# Substitutions in a nanobody against a DUF1330 protein

The target is a DUF1330 domain-containing protein from Rhodobacterales.

Target sequence: MSALMTSTIRVKDREKLQDYLRQVKALGAQYGAEMLFSGPAQGPIAGVQDHDLVVIVRFPTTEDIDALFGSEAYAPLLDLREAAADMVILKYQDAA

Starting nanobody, numbered sequentially along the chain: EVQLVESGGGLVQAGGSLRLSCVASGIKEDSWIMAWYRQPPGNERDWVATILFDHTSYADSVKGRFTVSRDNAKNTLYLQMNSLEPEDTATYYCWDFLNEIWGQGTLVTVSS

Structure prediction before any mutation:
């Protein structure tokens, strides 16, 4: 089994977002993160889209996602994240 | 002010190769997300590829044939296009996430 984490990102401060993403990418590698996609949305097929960027990341398990975001190393990044962007971060269990 | 200038487009036979360049000027910091888009004649601009730090993502139509890379010392983003097909004919644009700007585009024409 594996897990997917998605983050839709509406930017508030582009320099802070660059800093946040650099740090969380390095940290996520320690939890088995593998980036599958990064880039802008190409517009909605249906509904309203108000984000600038999406990243899609695979982890070995949803527990690895929880461990990353609950880690002592991640805790100091919370203020940076909130200053950098409005994010919707979701996890999904891939039961394939 | 940040500006992006694409170059390297031209006429090439099907099966051939081209390398596009996108030179950025006025950069205060390295851009960490850049992308290539293309606009075929009479159509909308389509996403081709993204680079985020050292990770690259490609549209299915170009995967395996196109490669994005960059040289931060030269503030240049590259698109290496191999095994070109007539359907790759388009004006190619680079895009810079940090500064929210597009280049002027460079035309690629692939003849059969």
């Amino acid at each position: 089994m594996s897990a997917l984490m998605t983050s839709t990102i509406r930017v508030k401060d582009r320099e802070k977002l660059q800093d946040y993403l650099r740090q969380v990418k390095a940290l996520g590698a320690q939890y088995g993160a593998e980036m599958l996609f990064s880039g802008p949305a190409q517009g909605p097929i249906a509904g309203v889209q108000d984000h600038d960027l999406v990243v899609i990341v695979r982890f070995p398990t949803t527990e690895d996602i929880d461990a990353l975001f609950g880690s002592e190393a991640y805790a100091p990044l919370l203020d940076l994240r909130e200053a950098a962007a409005d994010m919707v971060i979701l996890k999904y269990q891939d039961a394939a | 002010e940040v500006q992006l200038v694409e170059s390297g487009g031209g006429l090439v036979q099907a099966g051939g190769s081209l390398r596009l360049s996108c030179v950025a000027s006025g950069i205060k910091e390295d851009s960490w997300i850049m992308a290539w888009y293309r606009q075929p004649p009479g159509n909308e601009r389509d996403w081709v590829a993204t680079i985020l730090f050292d990770h690259t993502s490609y549209a299915d139509s170009v995967k395996g044939r196109f490669t994005v890379s960059r040289d931060n010392a030269k503030n240049t983003l590259y698109l290496q296009m191999n095994s070109l097909e007539p359907e790759d004919t388009a004006t190619y644009y680079c895009w810079d996430f940090l500064n929210e700007i597009w280049g002027q585009g460079t035309l690629v024409t692939v003849s059969s």

All structures and outcomes here come from computed predictions rather than measurements.

## Trial 1

Do D30E and F53L together impair binding to the target?

Prediction: No, modelled binding stays about the same, and the starting design remains the parent. Binder Glu30 keeps the backbone hydrogen bond to target Gln18. Binder Leu53 still rests against target Leu21, Arg22 and Lys25 but no longer reaches Gln18. New hydrogen bonds from binder Ser31 and His55 may offset that loss.

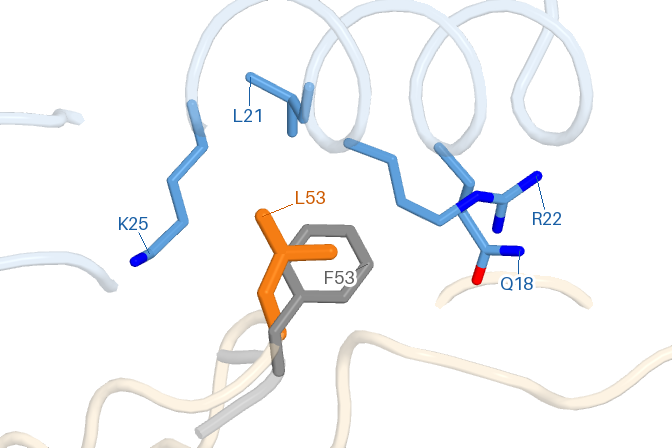
F53L beside target Gln18, Leu21, Arg22 and Lys25, with the old side chain gray, the new one orange and target residues blue. Dashes in these pictures mark polar contacts in a single prediction; the text goes by what most predictions agree on, which may be fewer bonds.

## Trial 2

What is the likely effect of S57M with F97Y?

Prediction: Likely a large loss in binding, so the parent stays. In the parent, binder Ser57 touches target Phe37 and hydrogen-bonds to the Ser38 backbone, while binder Phe97 lies against target Val11, Arg14 and Leu17. The variant cannot be placed reliably on the target, so contacts cannot show which substitution is responsible.

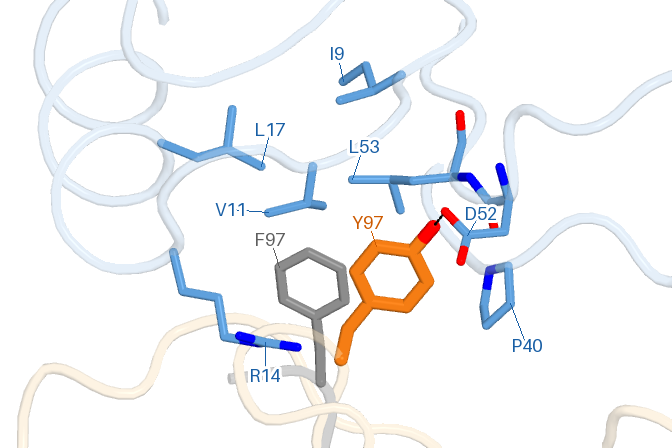
F97Y with target residues including Val11, Arg14, Leu17 and Asp52.

## Trial 3

If you try W32L and E100D, what outcome would you anticipate?

Prediction: An improvement, and this variant becomes the parent. In CDR1, Leu32 keeps tryptophan's contacts with target Gln18 and adds packing against Arg22. In CDR3, Asp100 preserves the salt bridge to target Arg14. Binder Glu29 gains a hydrogen bond to target Gln18 and a salt bridge to Arg22, while binder Asp54 loses its bridge to target Lys25. CDR1 may now fit the helix better, though neither substitution is tested alone.

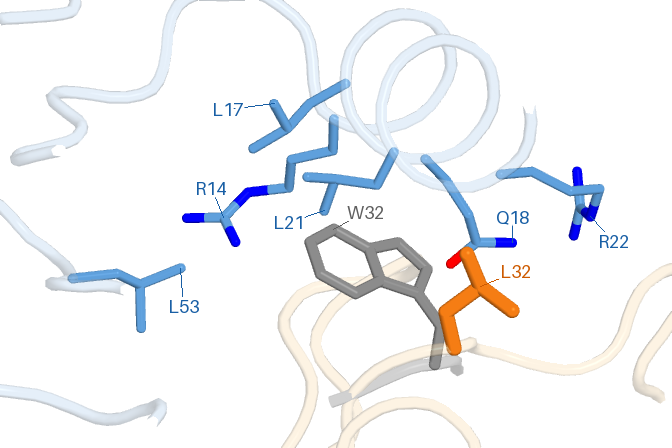
W32L near target Gln18, Leu21 and Arg22.

## Trial 4

Is binding impaired by L32S with L52S?

Prediction: Yes, predicted binding is impaired, and both are discarded. Binder Ser32 keeps its hold on target Gln18 but loses Arg22. In CDR2, Ser52 trades packing against target Met35 and Ser38 for a hydrogen bond to Ser38. That bond probably cannot repay the loss of nonpolar surface from two leucines.

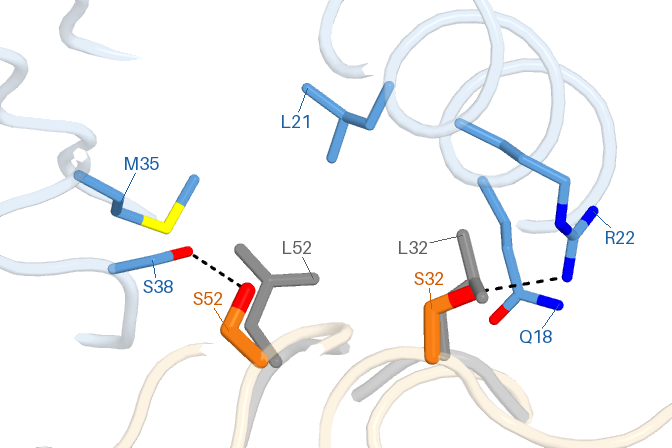
L32S and L52S with target Gln18, Arg22, Met35 and Ser38.

## Trial 5

What does H55D do to affinity for the target?

Prediction: It lowers the computed affinity, so His55 stays. This CDR2 histidine hydrogen-bonds to the backbone of target Met35 and Leu36 and lies against both, as well as Phe37. Aspartate gives up these contacts for a salt bridge with target Lys25. Gripping the strand appears to be worth more than that charge pair.

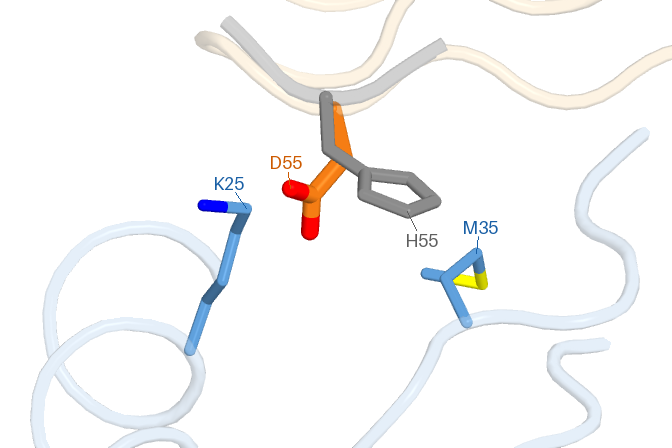
H55D near target Lys25 and Met35, with the old binder laid onto the new pose.

## Trial 6

Does the variant with F53L and S57N gain or lose affinity compared with the parent?

Prediction: It loses predicted affinity and is set aside. Binder Leu53 touches only target Lys25, where phenylalanine also covers Leu21 and Arg22. Binder Asn57 keeps serine's contacts and adds a hydrogen bond to target Ser38, but framework Trp47 loses target Pro40. F53L is tolerated in the pairing of trial 1, so the cost may come from Asn57 or from leucine's poorer packing in this parent.

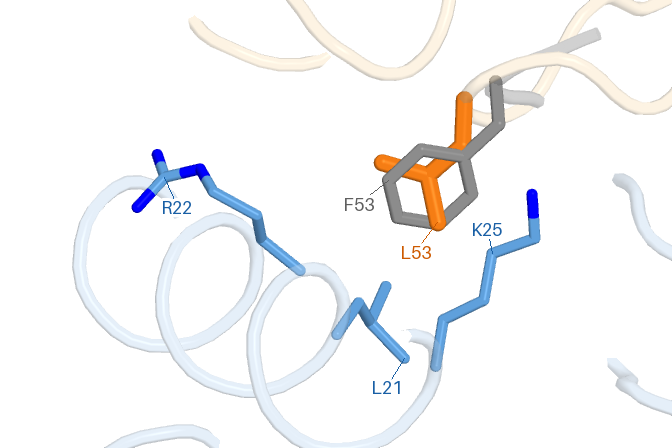
F53L beside target Leu21, Arg22 and Lys25.

## Trial 7

Do L32N and I33V impair binding?

Prediction: Yes, modelled binding weakens, and neither is kept. Like serine before it, binder Asn32 retains target Gln18 but loses Arg22, which suggests that a nonpolar side chain better suits the arginine's carbon chain. Binder position 33 only grazes the target with either residue, although an indirect effect remains possible.

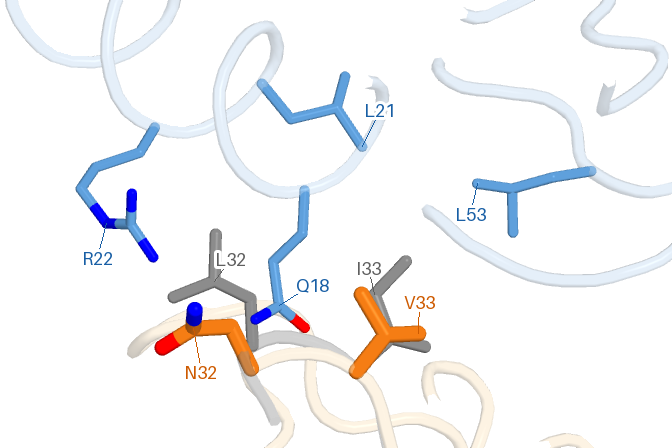
L32N and I33V with target Gln18, Leu21, Arg22 and Leu53.

## Trial 8

What is the likely effect of L32V with F97Y?

Prediction: Likely a gain in binding, and both carry forward. Binder Val32 preserves leucine's contacts. Binder Tyr97 keeps target Val11 but leaves Arg14 and Leu17, hydrogen-bonding instead to target Asp52 and the Leu53 backbone. Binder Leu98 takes over contacts with the vacated residues. The substitutions share the credit, but tyrosine's acceptability here casts suspicion on S57M in trial 2.

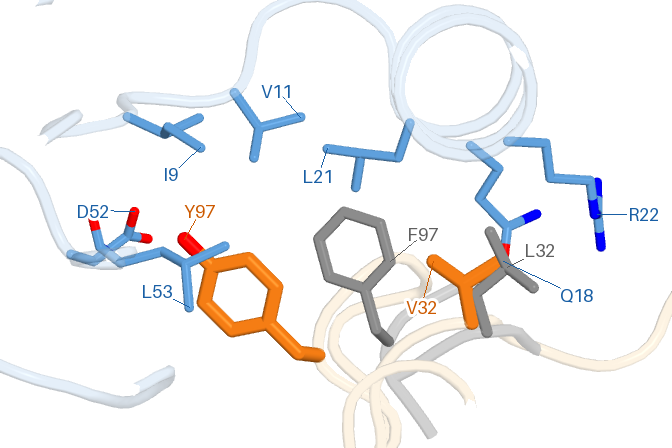
F97Y and L32V with target Val11, Gln18, Arg22, Asp52 and Leu53.

## Trial 9

What outcome would you anticipate from Y97S with L98R?

Prediction: A steep decline in computed binding, leaving the parent in place. Binder Ser97 loses all of tyrosine's contacts and merely brushes target Arg14. Binder Arg98 gains a salt bridge to target Glu15 but gives up Leu17 and the backbone hydrogen bond to Arg14. CDR3 seems to need hydrophobic bulk more than an added charge pair.

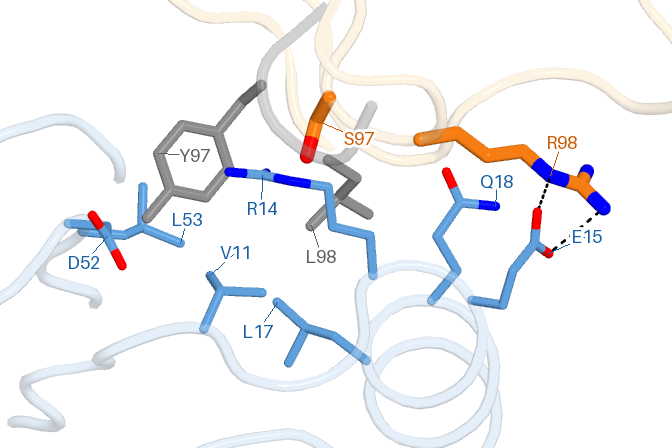
Y97S and L98R among target Val11, Arg14, Glu15, Leu17 and Asp52.

## Trial 10

Is binding impaired by D30H with Y97F?

Prediction: Not at all; predicted binding is enhanced, giving a new parent. The backbone hydrogen bond from binder position 30 moves from target Arg22 to Gln18. Binder Phe97 again sits against target Val11, Arg14 and Leu17, with its backbone bonded to Arg14. Tyrosine's hydrogen bonds therefore look dispensable, though the gain cannot be assigned to either substitution.

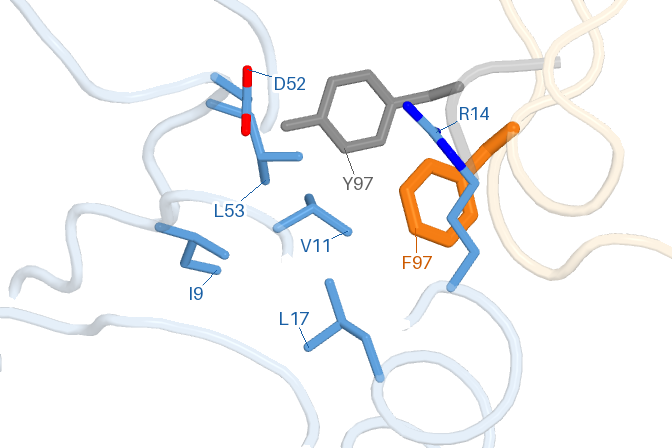
Y97F with target Val11, Arg14, Leu17, Asp52 and Leu53.

## Trial 11

What do E29D and V32P do to affinity?

Prediction: They sharply lower the expected affinity and are dropped. Binder Asp29 loses glutamate's links to target Gln18 and Arg22, perhaps because it is too short. Binder Pro32 loses the packing against Arg22 and the backbone hydrogen bond to Gln18, consistent with proline's lack of an amide hydrogen. Either change could loosen CDR1 from the helix.

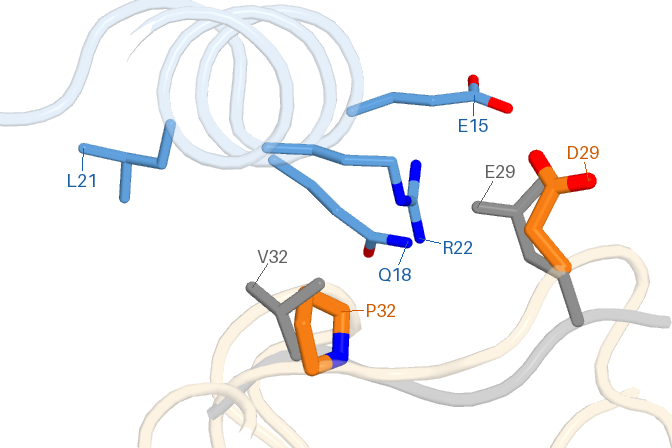
V32P and E29D near target Glu15, Gln18, Leu21 and Arg22.

## Trial 12

Does the variant with E29W and D100L gain or lose affinity?

Prediction: It loses modelled affinity, so both acidic residues stay. Neither binder Trp29 nor Leu100 holds a lasting contact, and the salt bridges to target Arg22 and Arg14 disappear. Binder Phe97 also loses target Arg14 and Leu17. Hydrophobic side chains appear to be poor replacements for this pair of charges.

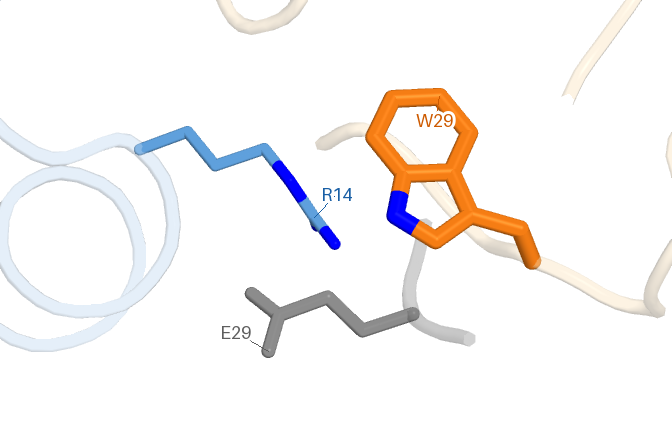
E29W with target Arg14, the old binder laid onto the new pose.

## Trial 13

Does S57R impair binding?

Prediction: Yes, predicted binding is severely impaired, and serine is retained. Binder Arg57 still touches target Phe37 but loses the hydrogen bond to the Ser38 backbone. Framework Trp47 also parts from target Phe37 and Pro40. The long, charged side chain probably disrupts a close fit against the strand.

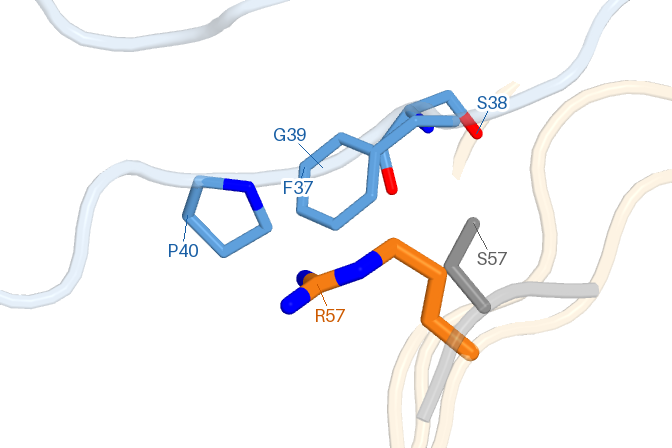
S57R beside target Phe37, Ser38, Gly39 and Pro40.

## Trial 14

What is the likely effect of L98P?

Prediction: Likely a large loss in binding, so the parent stands. Binder Leu98 spans target Arg14, Glu15 and Gln18, whereas proline reaches only Gln18. Binder Glu29 and His30 also lose their hydrogen bonds to Gln18. Proline may both remove packing and reshape CDR3, with effects that spread to CDR1.

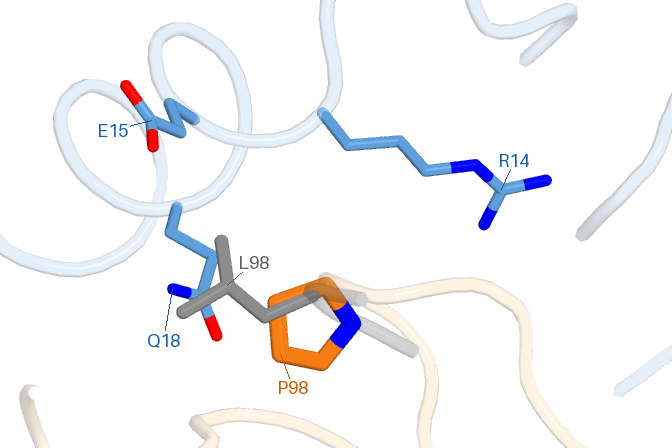
L98P beside target Arg14, Glu15 and Gln18.

## Trial 15

If you try T50F, what outcome would you anticipate?

Prediction: An improvement in computed binding, and the variant becomes the parent. In CDR2, Thr50 only skims target Ser38, Gly39 and Pro40. Phenylalanine packs against all three and reaches target Leu53. Its ring plausibly fills spare room over the strand, where glycine has no side chain to get in the way.

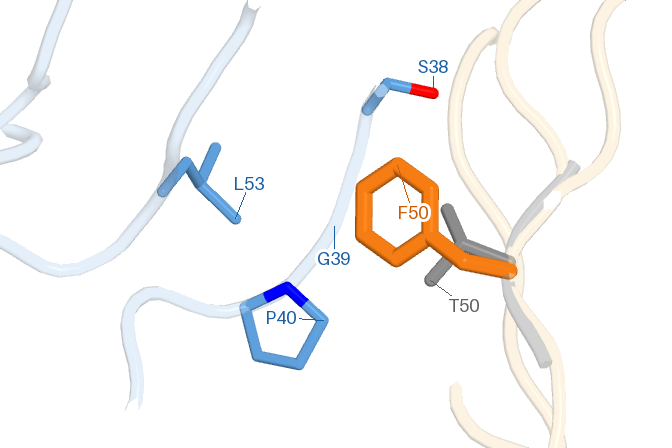
T50F with target Ser38, Gly39, Pro40 and Leu53.

## Trial 16

Is binding impaired by S57Y?

Prediction: Yes, modelled binding is greatly impaired, and the substitution is rejected. Binder Tyr57 spreads over target Leu36, Phe37 and Ser38 but, like arginine, loses the bond to the Ser38 backbone. Binder His55 also loses its bond to the target Met35 backbone and its packing against Phe37. Bulk here again seems to unsettle neighbouring contacts.

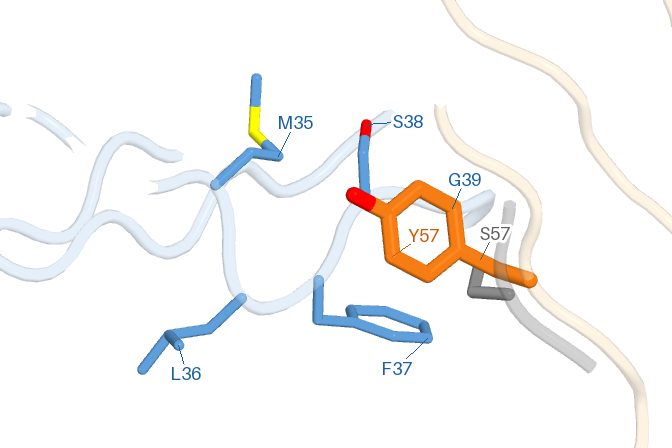
S57Y along target Met35, Leu36, Phe37, Ser38 and Gly39.

## Trial 17

Does the variant with V32I and L98I gain or lose affinity?

Prediction: It loses predicted affinity and is not carried forward. Binder Ile32 keeps valine's contacts and adds target Leu21, while Ile98 touches the same residues as leucine. The only contact lost is the hydrogen bond from binder His55 to the target Met35 backbone. Contacts at the substituted positions do not explain the decline.

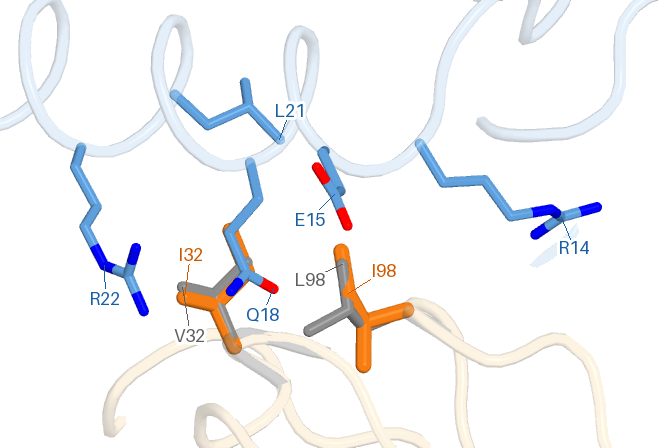
V32I and L98I with target Arg14, Glu15, Gln18, Leu21 and Arg22.

## Which design is best overall?

The trial 15 design is predicted to bind far better than the starting nanobody. It carries D30H, W32V, T50F and E100D.

Final sequence: EVQLVESGGGLVQAGGSLRLSCVASGIKEHSVIMAWYRQPPGNERDWVAFILFDHTSYADSVKGRFTVSRDNAKNTLYLQMNSLEPEDTATYYCWDFLNDIWGQGTLVTVSS

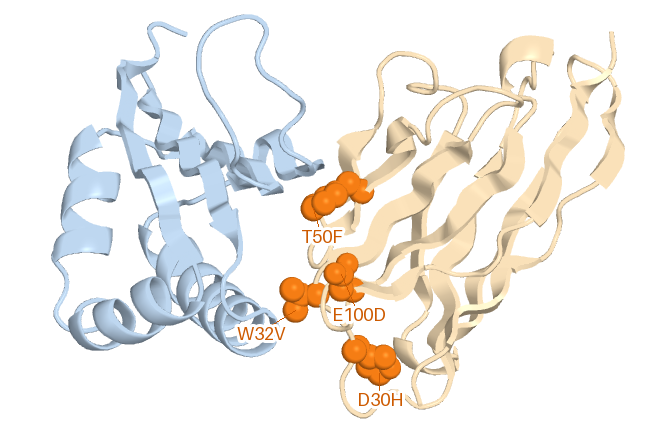
The final complex, with the target pale blue, the binder pale orange and side chains that differ from the start as orange spheres.

## What does this target want from a binder?

The predictions favor a binder that grips both the target helix from Arg14 to Lys25 and the strand from Met35 to Pro40, as the confidently modelled final interface does.

Along the helix, they favor acidic binder residues at 29 and 100, with Glu29 pairing with target Arg22 and Asp100 with Arg14. The backbones of binder His30 and Val32 hydrogen-bond to target Gln18. Valine or leucine suits binder position 32, though every change there comes paired with another. An aromatic ring at binder position 97, together with Leu98 and Phe53, supplies hydrophobic packing.

Along the strand, they favor aromatic packing from binder Trp47 and Phe50, supported by Leu52, with His55 and a small Ser57 hydrogen-bonding to the target backbone. T50F is the only gain traced to a single substitution.

The predictions most clearly disfavor bulky residues at binder position 57, proline at 98 and aspartate at 55. Paired trials also argue against proline or small polar residues at 32, stripping hydrophobic bulk from CDR3, and removing the acidic partners of the target arginines. Salt bridges to target Lys25 or Glu15 do not rescue the variants that give up packing or backbone hydrogen bonds.